A binder for this site on a bacterial DUF2833 domain-containing protein faces a mixed chemical problem. Nonpolar side chains lie among acidic ones along the target's helices, with more nonpolar surface on the neighbouring strands. The binder has to cover the greasy parts while leaving the charged groups either water or a suitable partner.

The target sequence is: MAKKYKVELADVDNAIGIAVALLKDLRDSDRQELEAYEEDEIMLVAGSIENADHCYIYKDMEDNILCIVGLTEIPGVQGKEIWMLATKRISGFKKELLICVARLLISKWVKEYGRLYNYVYSGNSASIRWLDRLGAMFLAPIKIKKNGKEFLPFVIEEGSI

The starting design, an 88-residue minibinder, is: RRRKNKKRRKKIKKLLRKIFKVLASIRDFLIFSGADDKAKKVLDKLRKFIYKFLDDFTGKKKVDITDDDVEELEEIYKEIKEVKKEIQ

Co-folded model of the target and the binder:
Amino acid sequence: MAKKYKVELADVDNAIGIAVALLKDLRDSDRQELEAYEEDEIMLVAGSIENADHCYIYKDMEDNILCIVGLTEIPGVQGKEIWMLATKRISGFKKELLICVARLLISKWVKEYGRLYNYVYSGNSASIRWLDRLGAMFLAPIKIKKNGKEFLPFVIEEGSI
Amino acid sequence: RRRKNKKRRKKIKKLLRKIFKVLASIRDFLIFSGADDKAKKVLDKLRKFIYKFLDDFTGKKKVDITDDDVEELEEIYKEIKEVKKEIQ
């Protein structure tokens, strides 16, 4: 039987509160990615929530966060920035959540905006596998200047899903 | 007094939204091309401000907010806009 979960729109007025709640139980691969940026993780996550055009929080039935998925417009860049951060609890829901997110959000966003993009830390194997299943095209790595760690630019376009 | 704290809290939330919007527009540059000492200093001021009021932001407990706190965040916003202009 599939595990039950629920989804809600993020309250952007509570972006810092949501960020703190997510970061308490952030899965290891996502924490490694945030650490690779060498920036304050609350500022990174709260900023992403605050600036999102669309931001959904997936929760278990006990109201614990499973993941947060968002879409952000970056001025001067074609398409929309897609991002996802998950807690350790997602491991019990991955099949259901991958199907739901792909069909209900990402496929619709690709059709509406044409192009979704971002950068994923080369060590974030969980996110890379998920993006690969979504049909993402990975581009040549780019390095963070301060520490040389590699990120993979990726694109998801119409027809790839 | 209670009315003054509520207005100050609302102003701080509005300022934070403006600040995060400016940061989003320059985030890739700051990360991949690097932040200079001025940008790092302003980002550190913002981080310290957020953590000073973290309990209030997360609903753990109310923290007193003064006119000086609002003025501090307004200055941080001005400094971040200056960083953005220097990058462009």

All structures here are predicted, and every change in binding is a model's estimate from those structures, with nothing measured.

The binder meets the target with two helices. On the first, Arg17 forms salt bridges with target Asp13 and Glu50, Phe20 lies against target Gly47 and Glu50, and Arg27 pairs with target Glu81. Near that helix's end, Ile31 and Phe32 reach a target patch that includes Tyr37, Tyr119, Ile142, Ile144 and Phe151. The second helix covers target Ile16, Val20, Asp40, Ile42 and Met43. Each step mutates the best design so far, called the incumbent, and is compared with it.

Step 1 makes G34E and L54Y, and the variant ranks far worse than the starting design. Binder Tyr54 keeps the leucine's contact with target Ile42 and adds Val20, while Glu34 in the binder's loop settles against target Lys145. However, binder Phe32 loses its backbone hydrogen bond to that lysine. Glycine allows backbone shapes that other residues resist, so replacing it may disturb the end of the helix.

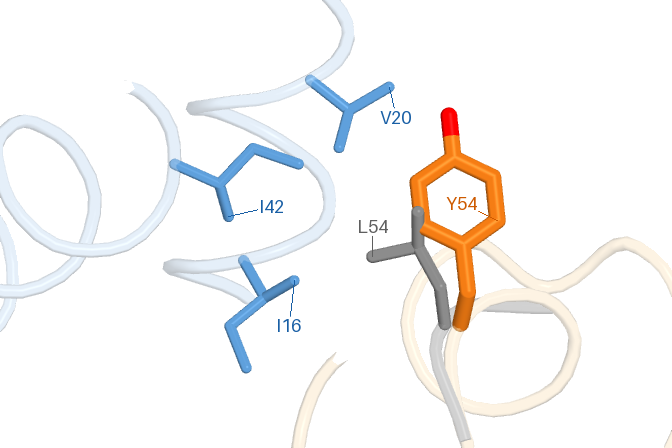
L54Y beside target Ile16, Val20 and Ile42, with the old side chain in gray, the new one in orange and the target's residues in blue. Each close-up shows one of several predicted models, with close polar atoms joined by dashes; the description keeps to bonds found in a majority of the models.

Step 2, with F32I and G34T, comes out far behind in the prediction. Binder Phe32 had rested on target Tyr119, Ile142, Ile144 and Phe151, whereas isoleucine finds no lasting contact. Thr34 only grazes target Lys145 and Lys146. A short, branched side chain probably cannot reach the surface that the ring covers, though the loop mutation may share the blame.

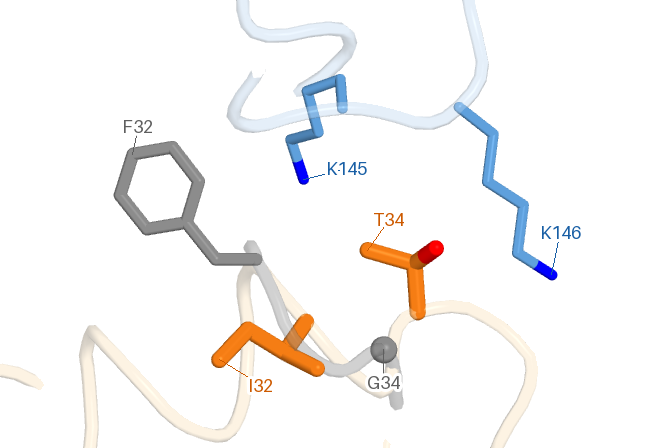
F32I and G34T near target Lys145 and Lys146, with the old binder laid onto the new pose.

Step 3 combines F32Y, S33R and R47Y and is greatly inferior by the score. Binder Tyr32 makes backbone hydrogen bonds to target Lys145 and Lys146, but of the nonpolar patch it retains only Ile144, perhaps because its hydroxyl is awkward to bury. Arg33 hardly engages the target, and Tyr47 keeps the arginine's contact with target Asp40 while losing Met43.

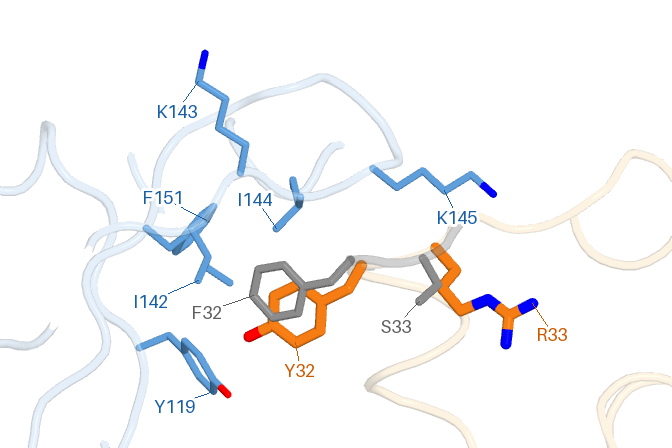
F32Y and S33R with target Tyr119, Ile142, Ile144, Lys145 and Phe151.

Step 4 introduces K13N, F20T and I31E, and ranks far worse. The model cannot place this variant reliably, so its contacts are unknown. In the incumbent, Phe20 covers target Gly47 and Glu50, and Ile31 touches target Tyr37 and Ile144. Shrinking one and charging the other plausibly removes support at two separate points on the first helix.

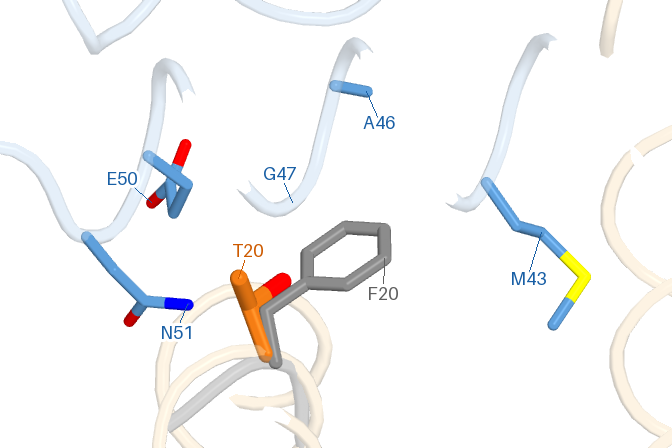
F20T laid onto the earlier design's pose, near target Met43, Ala46, Gly47, Glu50 and Asn51.

In step 5, K13Q and F20Y come out behind in the prediction. Binder Tyr20 preserves the phenylalanine's contacts, and Gln13 gains a hydrogen bond to the backbone of target Asp13. The backbone bond to target Lys145 shifts from binder Phe32 to Ile31. These contacts do not explain the decline, although losing a positive charge near an acidic surface could contribute.

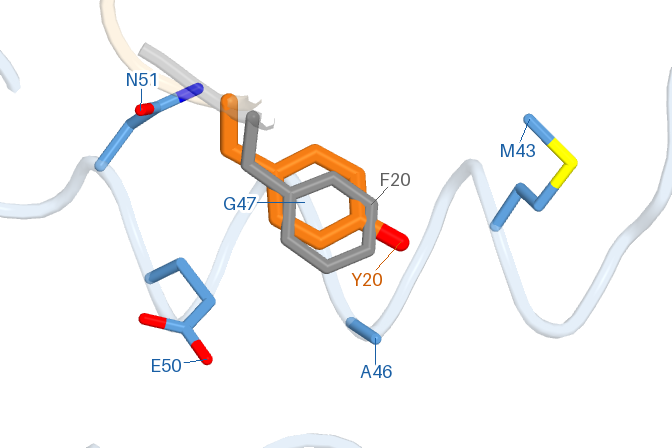
F20Y beside target Met43, Ala46, Gly47, Glu50 and Asn51.

Step 6 tries L43F, Y51R and F57M, and the result is far inferior by the score. Binder Arg51 replaces the tyrosine's hydrogen bond and packing at target Asp40 with a salt bridge, and still touches Ile42. Met57 stays on target Ile16, and Phe43 remains marginal. The aromatic rings at binder positions 51 and 57 may offer a firmer fit than flexible chains do, even when a salt bridge is gained.

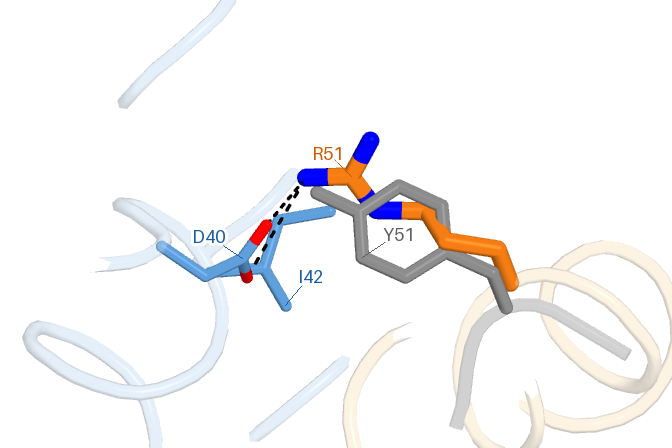
Y51R with target Asp40 and Ile42.

Step 7, R2K with A35L, ranks worse. Neither binder position holds a steady contact with the target before or after, so the interface offers no explanation. An effect on the binder's own shape, perhaps at the loop carrying Ala35, is possible.

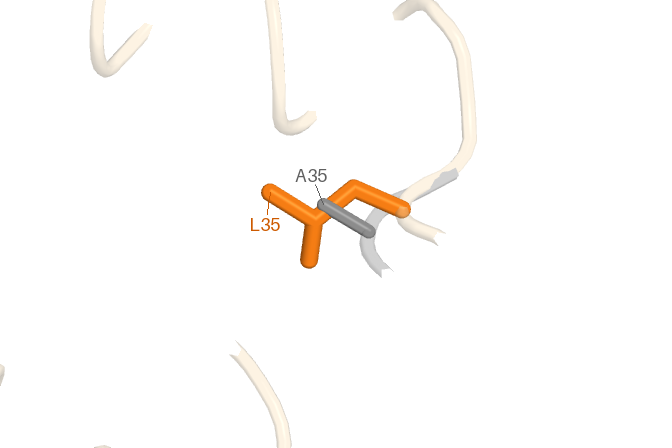
A35L, with no target residue close enough to be drawn.

Step 8 makes R27F, I50A and L54N and falls far behind in the prediction. Binder Phe27 trades the salt bridge with target Glu81 for packing against Tyr37 and Leu44. On the second helix, Ala50 touches target Met43 instead of Ile16, and both Asn54 and the unchanged Tyr51 lose target Ile42. Stripping nonpolar bulk from this helix probably adds to the cost of the lost charge pair.

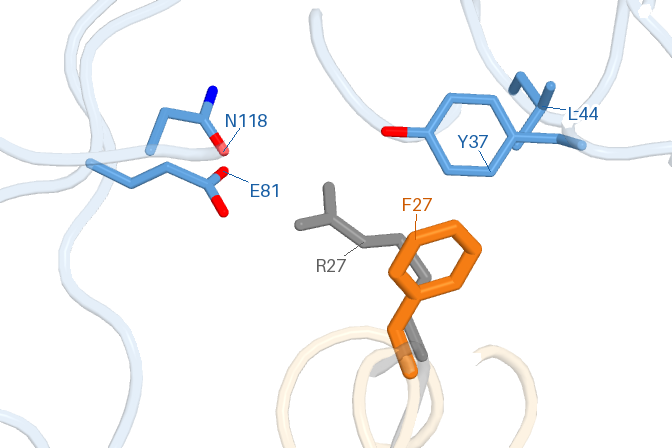
R27F among target Tyr37, Leu44, Glu81 and Asn118.

Step 9 makes A24L and L46I, and the variant ranks better. Binder Ala24 had only brushed target Asn51 and Ile74, while the longer leucine rests on Thr72 and Ile74. Ile46 keeps the existing contact with target Met43, and binder Phe20 gains target Ala46 while losing its backbone hydrogen bond to Asn51. Filling spare room at position 24 is the likeliest benefit, though the mutations are not tested apart. Both are carried forward in the new incumbent.

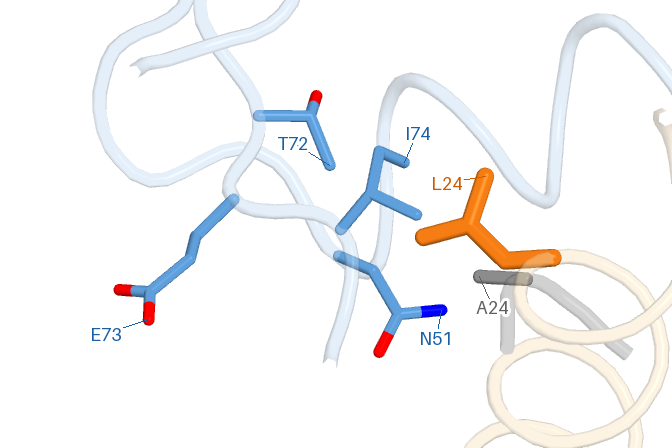
A24L beside target Asn51, Thr72, Glu73 and Ile74.

Step 10 applies F20L, K40I and I50N to this incumbent and is far inferior by the score. No dependable arrangement of the complex emerges. Binder Lys40 and Ile50 had touched the target only lightly, whereas Phe20 had covered target Ala46, Gly47 and Glu50. Losing the ring may matter, and asparagine, a poor helix former, may also unsettle the second helix.

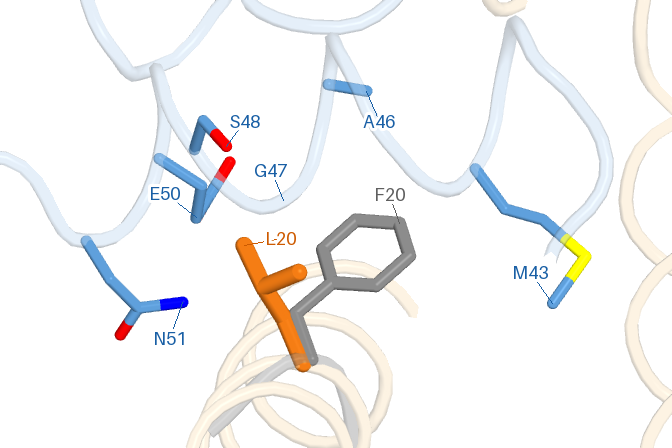
F20L laid onto the earlier design's pose, near target Ala46, Gly47, Ser48 and Glu50.

Step 11 pairs F20L with R27I and ranks worse. Binder Leu20 still covers target Ala46, Gly47 and Glu50, so leucine there does not by itself prevent a predicted complex. In the incumbent, Arg27 lies against target Tyr37 and hydrogen bonds to Ser48; isoleucine gives up both for Leu44. Binder Leu24 also slips off target Ile74. Arginine's long chain and polar tip seem to suit this spot better than a purely nonpolar group.

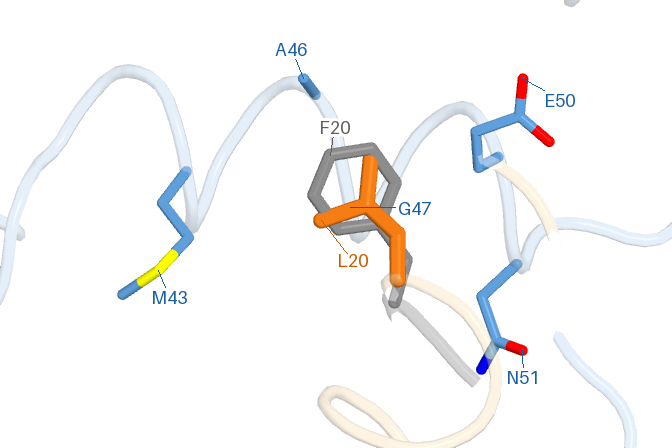
F20L with target Met43, Ala46, Gly47, Glu50 and Asn51.

With L24N and L54E, step 12 comes out far behind in the prediction. Binder Asn24 holds target Ile74 but loses Thr72, and Glu54 leaves target Ile42 and merely skims Val20. Both mutations put polar groups where leucines had packed, and such groups are costly to pull out of water. The glutamate may also be repelled by the generally acidic site.

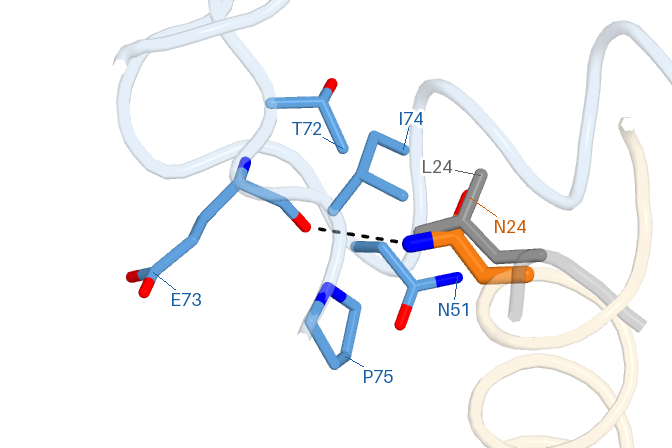
L24N near target Asn51, Thr72, Glu73, Ile74 and Pro75.

Step 13 brings K13P, K21E and A35S, and ranks far worse. The model finds no trustworthy placement for the variant. Both binder lysines had been at the fringe of the interface, and Ala35 had rested on target Glu38. Proline lacks the backbone NH needed within a helix, and the mutations also make the binder less positive, so either shape or charge could be responsible.

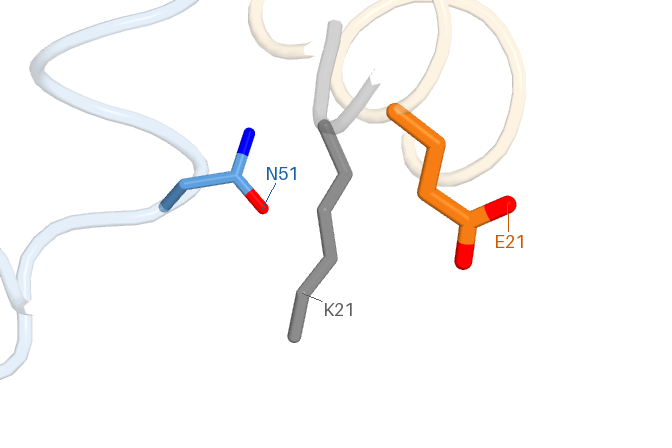
K21E laid onto the earlier design's pose, beside target Asn51.

Step 14 uses K13E, A35L and L43F and is inferior by the score by a wide margin. The incumbent's Ala35 and Leu43 both lie against target Glu38, and neither bulkier replacement keeps that contact. Binder Phe20 also loses target Ala46, and binder Asp28 loses target Tyr119. Glu13 has no stable contact, which is consistent with repulsion from target Asp13 and Glu50.

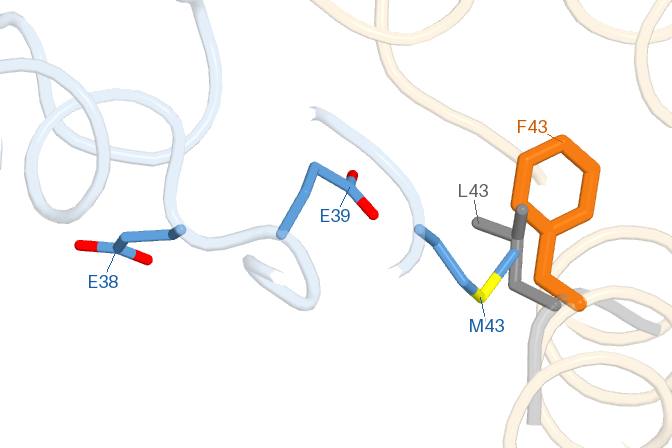
L43F with target Glu38, Glu39 and Met43.

In step 15, L16Y, L23V and R27Q land far behind in the prediction. Binder Tyr16 loses a faint contact with target Ile16, and Val23 no longer reaches target Glu39. Gln27 gives up target Tyr37 and Ser48 and only brushes Leu44. The first helix thus loses contact at several points, and polarity alone appears insufficient to stand in for the arginine.

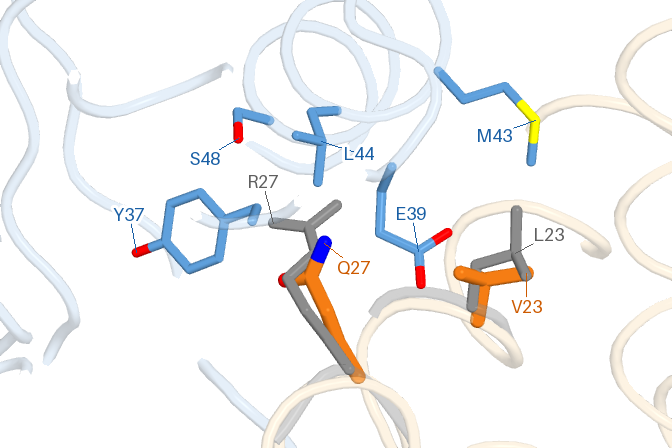
R27Q and L23V among target Tyr37, Glu39, Met43, Leu44 and Ser48.

Step 16, K13E with F57M, ranks worse. Binder Met57 touches target Ile16 as the phenylalanine did, and position 13 stays peripheral, so the contacts reveal little. Charge acts at a distance, however, and a glutamate near target Glu50 could be unfavorable without close contact. The loss of the ring may count as well.

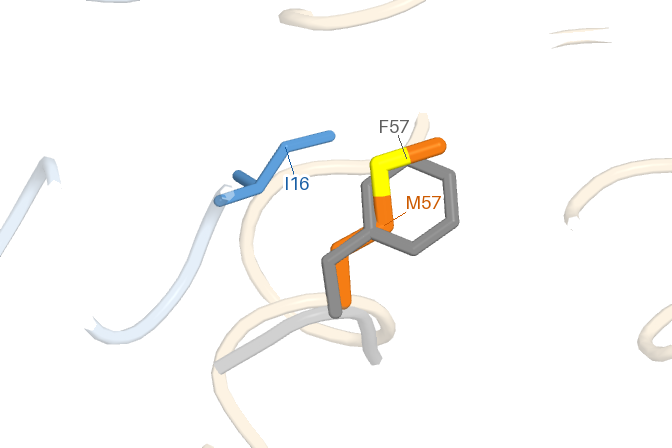
F57M beside target Ile16.

Step 17 makes K21G, A35R and F57H, and is far inferior by the score. Binder Arg35 loses the alanine's contact with target Glu38 despite carrying the complementary charge. His57 remains on target Ile16, but offers a more polar ring to a nonpolar partner. Gly21 still grazes target Asn51, and any harm it does probably comes from loosening the helix.

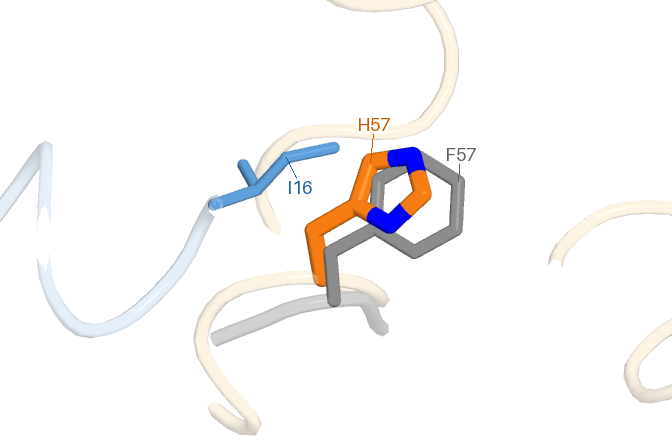
F57H beside target Ile16.

Step 18 combines I31M, S33H and R47K, and comes out ahead in the prediction. Binder Met31 keeps target Tyr37, Ile144 and the backbone hydrogen bond to Lys145, and also reaches Phe151. Lys47 gives up target Met43 but forms a salt bridge with Asp40, and binder Phe20 regains its backbone bond to target Asn51. His33, like the serine, scarcely meets target Lys145. Fuller packing and the new charge pair are both plausible causes, and all three mutations are kept.

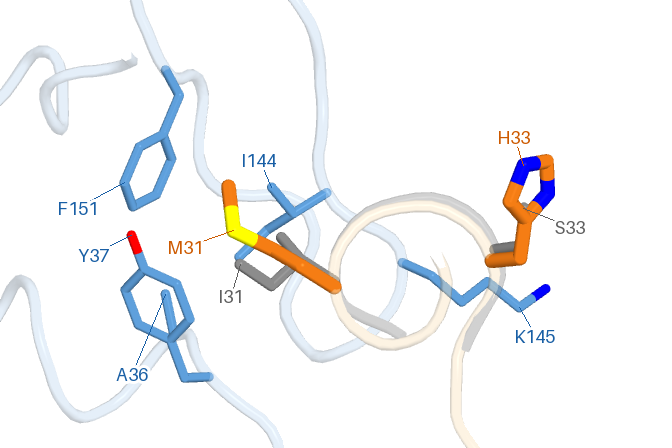
I31M and S33H with target Ala36, Tyr37, Ile144, Lys145 and Phe151.

This incumbent is the best design overall. It carries A24L, I31M, S33H, L46I and R47K, ranks far better than the start, and has a confidently predicted interface.

Its sequence is: RRRKNKKRRKKIKKLLRKIFKVLLSIRDFLMFHGADDKAKKVLDKIKKFIYKFLDDFTGKKKVDITDDDVEELEEIYKEIKEVKKEIQ

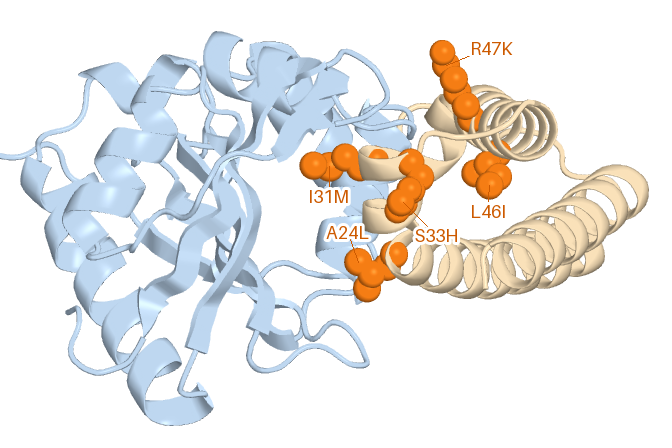
The whole final complex, with the target in pale blue, the binder in pale orange and the side chains that differ from the start as orange spheres.

Because mutations always come in groups here, the preferences at single positions are inferences. On the binder's first helix, the predictions favor phenylalanine at 20 over target Ala46 and Gly47, whose small size leaves room for a ring, and leucine at 24 against target Thr72 and Ile74. They favor methionine at 31 and phenylalanine at 32 on the nonpolar patch around target Ile144. Arginines supply the polar contacts: in the final design Arg17, which is never varied, pairs with target Asp13 and Glu50, while Arg27 engages target Glu39 and Ser48.

On the second helix, the predictions favor Lys47 and Tyr51 around target Asp40, with binder Ile46, Leu54 and Phe57 covering target Met43, Ile42 and Ile16 respectively. They also favor keeping binder Gly34 and Ala35 in the loop. They disfavor polar replacements at the nonpolar anchors, including tyrosine for binder Phe20 or Phe32, along with proline or glycine within the first helix and the loss of positive charge facing this acidic site.